How does an antibody grip a surface crowded with carboxylates? Each one it covers loses water and needs a hydrogen bond or a positive charge in return. That is the problem on this Tubby C-terminal domain-containing protein from Planococcaceae, where acidic strands and loops lie near an arginine and some hydrophobic side chains.

The target sequence is: MKQYFYTHPNTIVETPEIFVKNEATQNVGTVQRMYGNGVSRFFDRMMDYKYFVKYEAHIQDYDRAMCRKISRKGRVFYRAEIEGEKPFEIGYIGWRDLIPDLQITNGDTTMILHKEHEGWSNFEWQDTDYARWQAIFNEETNHFDIELQIETIAPIQNPAFYIAIAQTTLFIGG

We start from this antibody Fv: VH: QVQLVQSGAEVKKPGASVKVSCKASGYTFTELSIHWVRQAPGQGLEWMGYIKPVMGTTKYNEKFKGKATMTSDTSASTAYMELSSLRSDDTAVYYCARLYRYKPIPDGYWGQGTTVTVSS VL: DIVMTQSPSTLSASVGDRVTITCKASQSVDDDLAWYQQKPGKAPKLLISDATTLQSGVPSRFSGSGSGTEFTLTISSLQPDDFATYFCQQYYYSTFTFGQGTKLEIK

Co-folded model of the target and the binder:
């Protein structure tokens, strides 16, 4: 199992680059909330910072990943990309549950993101979880302390993929 | 084939605890969740919860939260269910099972059951 | 929680009879319904998944139908081996539930 840690300010606007650390507290990458252009930033500010969410992450030795909210296309509300790979569409499933899960698929690989179960959000392939993400508010720092865990047998090993998706789809700061 | 082999029958006094084991073989233990089901004497089946082996994710039926604790040991291909603060109405057969949940997942295999008897 | 209600609770029938057991869900479970057979002292055996899909090794005299809230298990011509208790189970919601069971007895 590999572990990654970072702290995210209690904000819903653009951030500086945030360093991502491994279990040995070494900087191994970055994550950042951003906008692609000033029109998107202006519009999102008018709509209380919830319509043009985008995160980009890069962990050393892995391709860059990003996730962003899109204009709704049926059940699809987000798009994620690993540089050089087919994009992933992310949409709500299980409208029958109180808190719907997210389906993440590029047509070849399909996974389910289960929102917070005992503080952890879990990425499931088939019938078991291989990665999970947690954000815990730290009142002393006014930041969220974040942990990502990825099993060595997970179908996708790129930590930037999980960080970008979890930050874009699950984070409720501000 | 797939086999789920459970530990033997237990006789306990009220207030004690019991830990039932379920050893899996014939498939890759880490791929599928293990469910626990209770059947009291002459009664129907009650779903207690599941454990997903890789990360240890659990889900409990609310009736059994605080009563049951589900764990697994992936190196031993074994799931466990512990019942605490036993009462006489905990007397039942306890099954581990691979319950049907997803359309492409192979069918439901059940352990042979473990009888837990709680009497003073 | 979703309640699964089976009827009848007990059914008496003779070898060769056609029998029907029903399972009613308190809310729609789409087609996410399984049928199990249980004999005394034994673990349940999966017969049918997804409301209608017969499992490998299960005799073709067993069939399932229904969707949404109402489901049936039919045995077209009872055999001596079919006298058992039958349970439905939904897996549409994240908390699984079983019907209370239908005991099929020899007449």
């Amino acid at each position: 199992m590999k572990q990654y840690f970072y702290t995210h300010p209690n904000t819903i606007v653009e951030t500086p680059e945030i360093f991502v650390k491994n279990e040995a507290t070494q900087n191994v990458g970055t994550v950042q909330r951003m906008y692609g252009n000033g029109v998107s930033r202006f519009f999102d500010r008018m709509m209380d910072y919830k319509y043009f969410v985008k995160y980009e992450a890069h962990i050393q030795d892995y391709d860059r990943a990003m996730c962003r909210k899109i204009s709704r296309k049926g059940r699809v509300f987000y798009r994620a990309e690993i540089e050089g790979e087919k994009p992933f569409e992310i949409g709500y499933i299980g409208w029958r549950d109180l808190i719907p899960d997210l389906q993440i698929t590029n047509g070849d690989t399909t996974m389910i993101l289960h929102k917070e179960h005992e503080g952890w959000s879990n990425f499931e392939w088939q019938d078991t979880d291989y990665a999970r993400w947690q954000a815990i508010f730290n009142e002393e720092t006014n930041h969220f302390d974040i942990e990502l865990q990825i099993e060595t047998i997970a179908p996708i090993q790129n930590p930037a993929f999980y960080i970008a998706i979890a930050q874009t789809t699950l984070f409720i700061g501000g | 084939q797939v086999q789920l082999v459970q530990s033997g029958a237990e006789v306990k006094k009220p207030g004690a605890s019991v830990k039932v084991s379920c050893k899996a073989s014939g498939y890759t233990f880490t791929e599928l969740s293990i469910h626990w089901v209770r059947q009291a004497p002459g009664q129907g089946l009650e779903w207690m919860g599941y454990i997903k082996p890789v990360m240890g994710t659990t889900k409990y039926n609310e009736k059994f939260k605080g009563k049951a604790t589900m764990t697994s040991d992936t190196s031993a291909s074994t799931a466990y269910m512990e019942l605490s603060s036993l009462r006489s109405d905990d007397t039942a057969v306890y099954y581990c099972a691979r319950l049907y949940r997803y359309k492409p997942i192979p069918d439901g295999y059940w352990g042979q059951g473990t009888t837990v008897t709680v009497s003073s | 929680d979703i309640v699964m209600t089976q009827s009848p609770s007990t059914l008496s029938a003779s070898v060769g009879d056609r029998v029907t057991i029903t399972c009613k869900a308190s809310q729609s479970v789409d087609d996410d319904l399984a049928w199990y057979q249980q004999k005394p002292g034994k673990a349940p055996k999966l017969l049918i998944s997804d409301a209608t899909t017969l499992q490998s090794g299960v005799p073709s005299r067993f069939s399932g139908s229904g969707s949404g809230t109402e489901f049936t298990l039919t045995i077209s011509s009872l055999q001596p081996d079919d006298f058992a208790t039958y349970f439905c189970q939904q897996y549409y919601y994240s908390t699984f539930t079983f019907g209370q069971g239908t005991k099929l007895e020899i007449k």

All structures and outcomes here come from computation, and none has been measured at the bench. Binder residues are marked HC or LC, for heavy or light chain, and numbered sequentially along each chain; unmarked residues are the target's. We compare each variant with the parent, the best design up to that point.

We begin with HC T57Y, in CDR-H2, which is predicted to diminish binding sharply. The parent's threonine hydrogen bonds to D129, on a target strand, whereas the variant cannot be placed with confidence. Tyrosine also has a hydroxyl, but carries it much farther from the backbone, probably too far for this carboxylate.

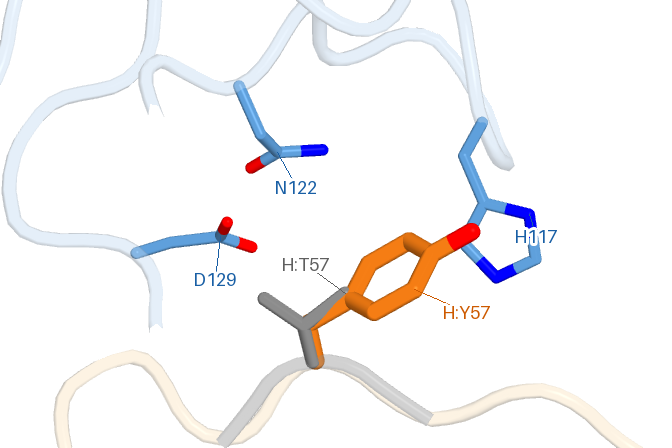
HC T57Y is laid onto the parent's pose, with the old side chain gray, the new one orange, and target H117, N122 and D129 blue. Throughout, dashed lines are the polar contacts of just the one model drawn; only those that persist from model to model count as bonds in the text.

Pairing HC T30S in CDR-H1 with HC V54K in CDR-H2 brings a large predicted loss. The threonine only grazes the target, while the valine rests against Y130, E151 and I153. No reliable complex emerges for the pair. Lysine may fit poorly on this partly hydrophobic patch despite the nearby acid, but we cannot separate the swaps.

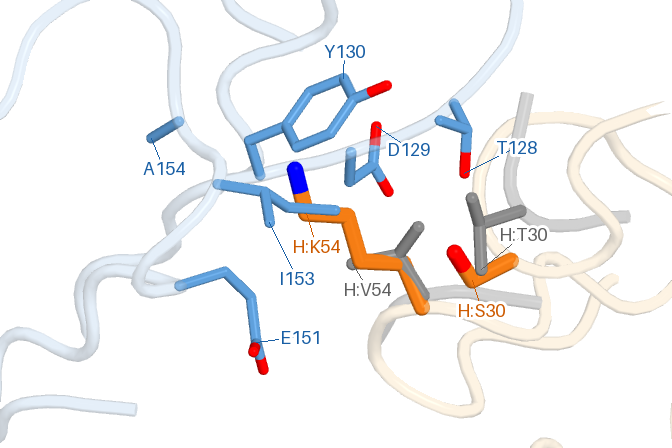
HC V54K and HC T30S are overlaid on the parent's pose near target T128, Y130, E151 and I153.

HC E31T, in CDR-H1, is predicted to impair binding. The glutamate makes only glancing contact with D127 and T128, and the variant's placement is uncertain. Removing an acid beside an acidic surface sounds helpful, and the contacts do not explain the loss.

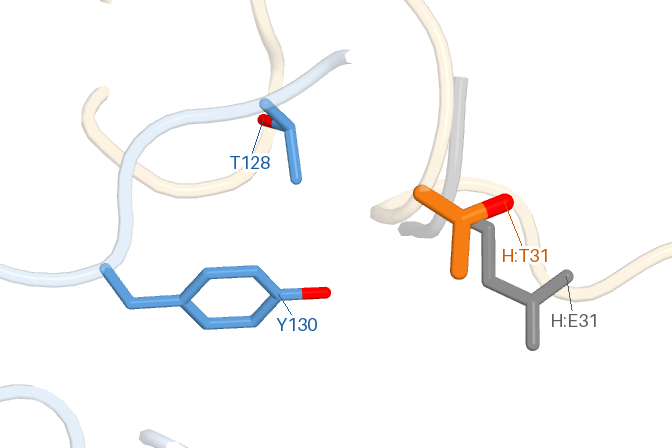
HC E31T is shown on the parent's pose beside target T128 and Y130.

Now combine HC E31T with HC Y102R, in CDR-H3, and the predicted loss is large. The parent's tyrosine lies against D127; the variant has no dependable bound structure. Arginine could in principle pair with that aspartate, but the steeper loss than with HC E31T alone suggests that the ring serves better.

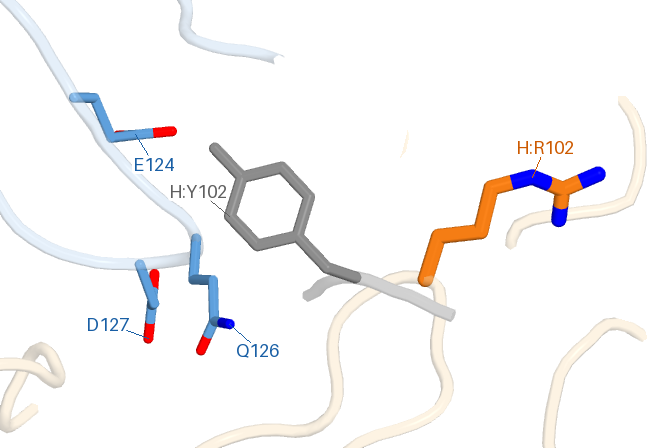
HC Y102R is laid onto the parent's pose with target E124, Q126 and D127.

HC S33Y, in CDR-H1, is predicted to impair binding severely. Serine hydrogen bonds to D127 through both side-chain and backbone interactions, and with tyrosine the model finds no convincing fit. Such a close approach to the target loop probably leaves no room for a ring.

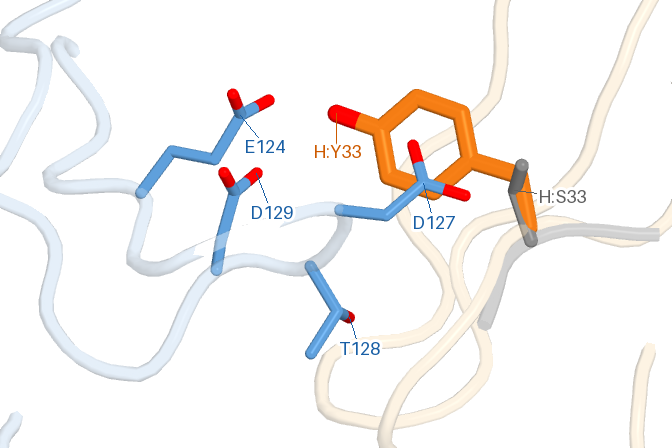
HC S33Y appears on the parent's pose among target E124, D127, T128 and D129.

HC T30I with HC L32H, both in CDR-H1, is predicted to boost binding strongly. Isoleucine skims T128, Y130 and I153, as threonine does. Where leucine presses against D127, histidine only brushes Q126 and D127, and neighbouring HC S33 gains a backbone-to-backbone hydrogen bond with D127. The loop may therefore seat better, though neither swap can take the credit alone. We carry both forward in the new parent.

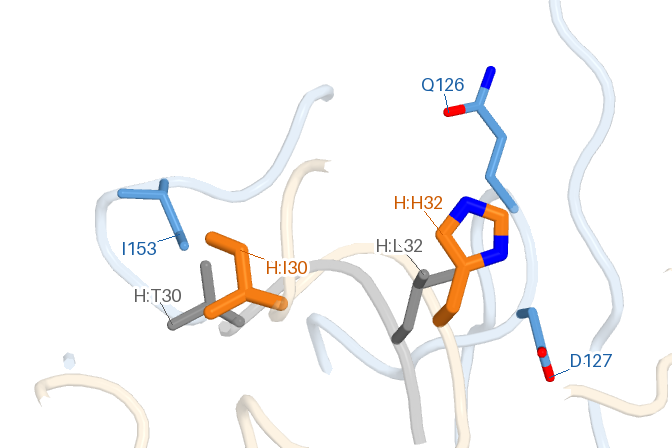
HC T30I and HC L32H are shown with target Q126, D127 and I153.

HC M55A, in CDR-H2, gives a large predicted loss. Methionine stretches across D129, Y130, A131, R132 and E151, and without it the Fv has no well-defined placement. A long, flexible side chain can mould itself to a strand's surface, and alanine's methyl presumably leaves most of that surface bare.

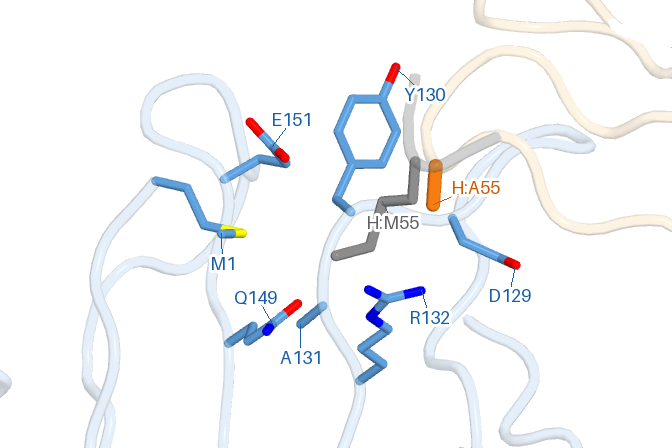
HC M55A is overlaid on the parent's pose beside target D129, Y130, A131, R132 and E151.

Back in CDR-H1, HC H32Y is predicted to diminish binding greatly. The histidine sits lightly against Q126 and D127, and the tyrosine variant yields no trustworthy complex. Since both leucine and histidine are accommodated here, the longer tyrosine may simply be too big.

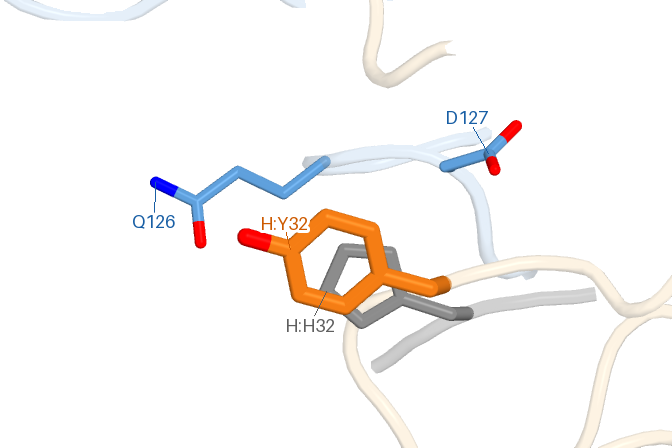
HC H32Y is shown next to target Q126 and D127.

With HC Y100R, in CDR-H3, we see a large predicted loss. In this parent, tyrosine hydrogen bonds to E124 and leans on D127, while arginine finds no stable partner. Elsewhere, HC V54 loses its packing against Y130, and HC Y102 its hydrogen bond to D101. The rigid ring seems to help position the interface in a way that positive charge cannot replace.

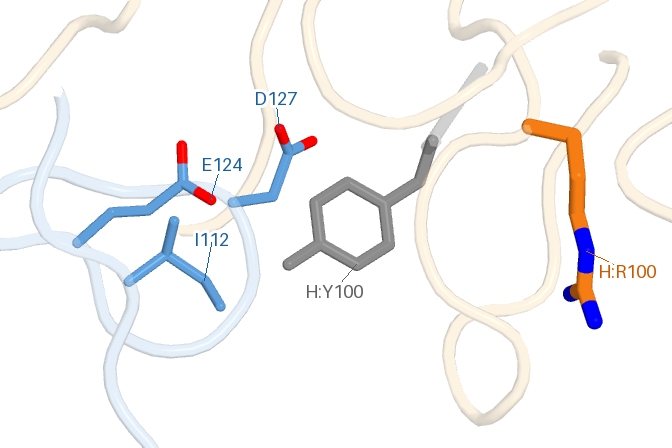
HC Y100R is shown with target I112, E124 and D127.

HC E31Y, in CDR-H1, is predicted to impair binding badly. The glutamate lies at the fringe of Q126, D127, T128 and Y130, and the variant's position is unresolved. Both a small and a large neutral replacement now fare worse, so the charge may matter, although these faint contacts do not say why.

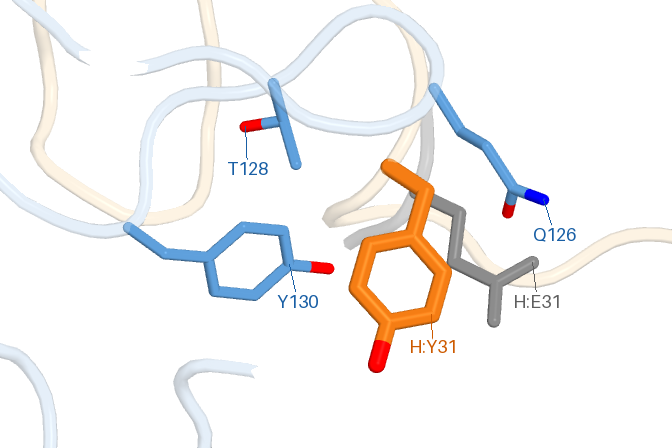
HC E31Y is laid onto the parent's pose near target Q126, T128 and Y130.

Taking HC E31H together with HC Y100H produces a large predicted loss. This removes both the peripheral glutamate and the tyrosine that bonds to E124, and leaves no credible bound arrangement. Histidine may be too short to stand in for that tyrosine, but both positions are sensitive on their own, so either swap could be responsible.

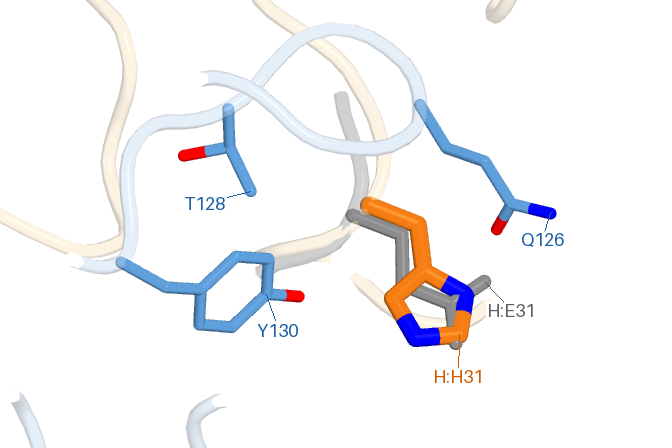
HC E31H appears on the parent's pose with target Q126, T128 and Y130.

HC R101Q, in CDR-H3, is predicted to diminish binding steeply. The parent's arginine forms a salt bridge with D97, in a target loop, whereas glutamine only just reaches R96 and D127. LC Y92 picks up a hydrogen bond to the backbone of W95, but that apparently cannot repay the lost charge pair.

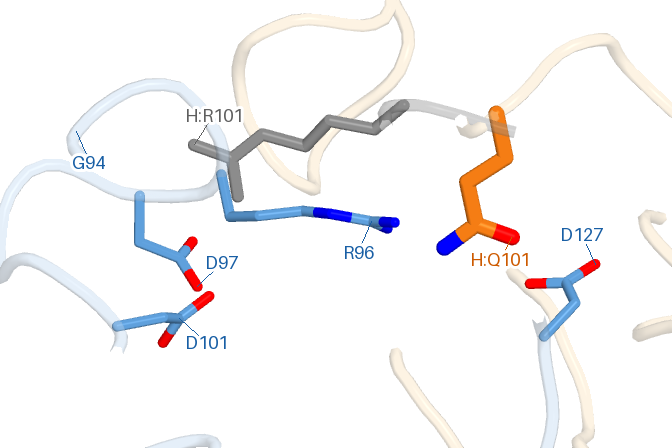
HC R101Q is shown among target G94, R96, D97, D101 and D127.

On the light chain, LC Y92S in CDR-L3 brings a large predicted gain. Tyrosine lies against R96, and serine hardly meets it. Instead, R96 gains a hydrogen bond with LC S28 and a salt bridge with LC D30, both in CDR-L1, while HC Y102 settles against G94. Removing the ring plausibly lets the target's arginine reach better polar partners. This variant becomes the parent.

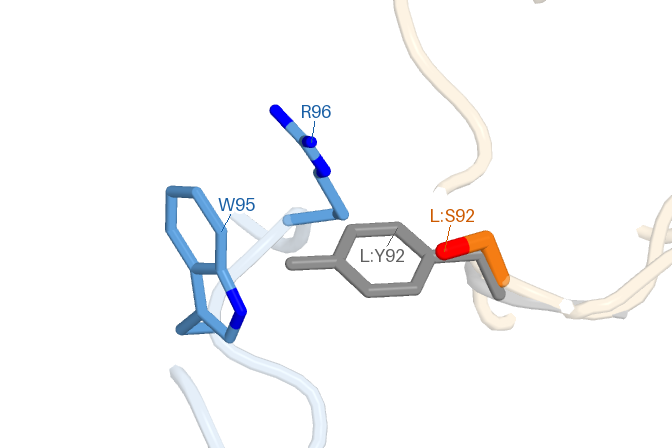
LC Y92S is shown beside target W95 and R96.

HC I30L in CDR-H1 with LC Y93L in CDR-L3 is predicted to impair binding heavily. In this parent HC I30 has a backbone hydrogen bond with T128, which leucine lacks. LC Y93 rests on R96, while its replacement contacts I93. CDR-H3 also changes partners: HC Y100 lets go of E124 and D127, HC R101 trades D97 for E124, and HC Y102 bonds to E124. With HC T57 newly packed against D129, this looks like a shift of the whole interface, which we cannot assign to either swap.

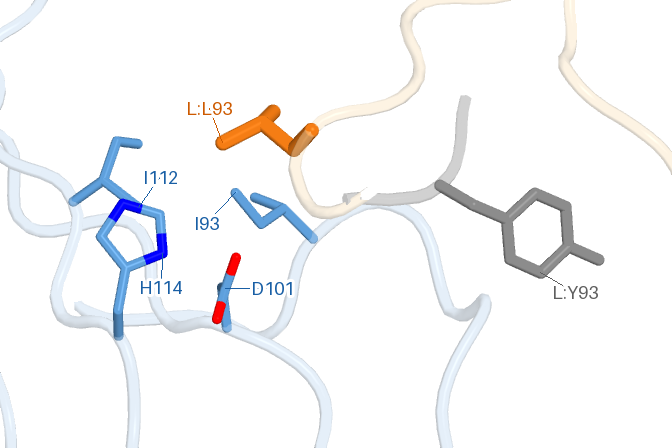
LC Y93L is shown with the parent laid onto the variant's pose, near target I93, D101, I112 and H114.

The best design overall therefore carries HC T30I, HC L32H and LC Y92S. It shows a large predicted gain over the start, and its interface is modelled with confidence.

Its sequence is: VH: QVQLVQSGAEVKKPGASVKVSCKASGYTFIEHSIHWVRQAPGQGLEWMGYIKPVMGTTKYNEKFKGKATMTSDTSASTAYMELSSLRSDDTAVYYCARLYRYKPIPDGYWGQGTTVTVSS VL: DIVMTQSPSTLSASVGDRVTITCKASQSVDDDLAWYQQKPGKAPKLLISDATTLQSGVPSRFSGSGSGTEFTLTISSLQPDDFATYFCQQYSYSTFTFGQGTKLEIK

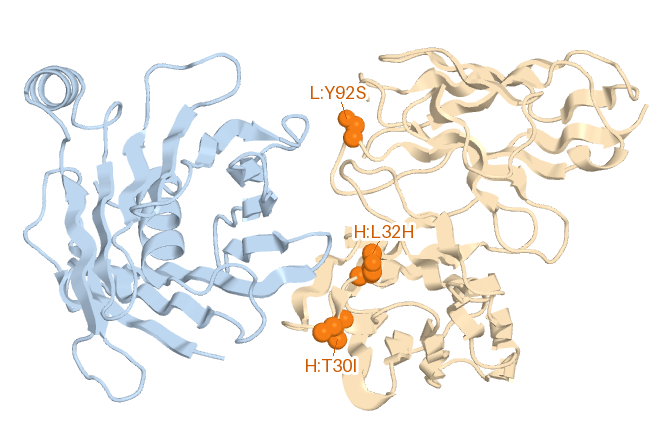
The whole final complex has the target in pale blue and the binder in pale orange, with HC T30I, HC L32H and LC Y92S as orange spheres.

So what does this target want? The predictions favor well-placed partners for its acids: small hydroxyls at HC S33 for D127 and HC T57 for D129, and positive charges at HC K52 for E124 and D129 and at HC R101 for D97 and D101. They favor tyrosines at HC Y100 and HC Y102, which combine packing with hydrogen bonds to E124 and D101 respectively, and hydrophobic cover from HC V54 and HC M55. In CDR-H1 they prefer HC I30 and HC H32 as a pair, with HC E31 retained. Around the target's R96, they favor a small side chain at LC S92, with LC S28 and LC D30 as polar partners and LC Y93 for packing.

They argue against bulky rings at HC positions 32, 33 and 57, against trimming HC M55 or neutralizing HC R101, and against exchanging a well-seated tyrosine for arginine just because the surface is acidic.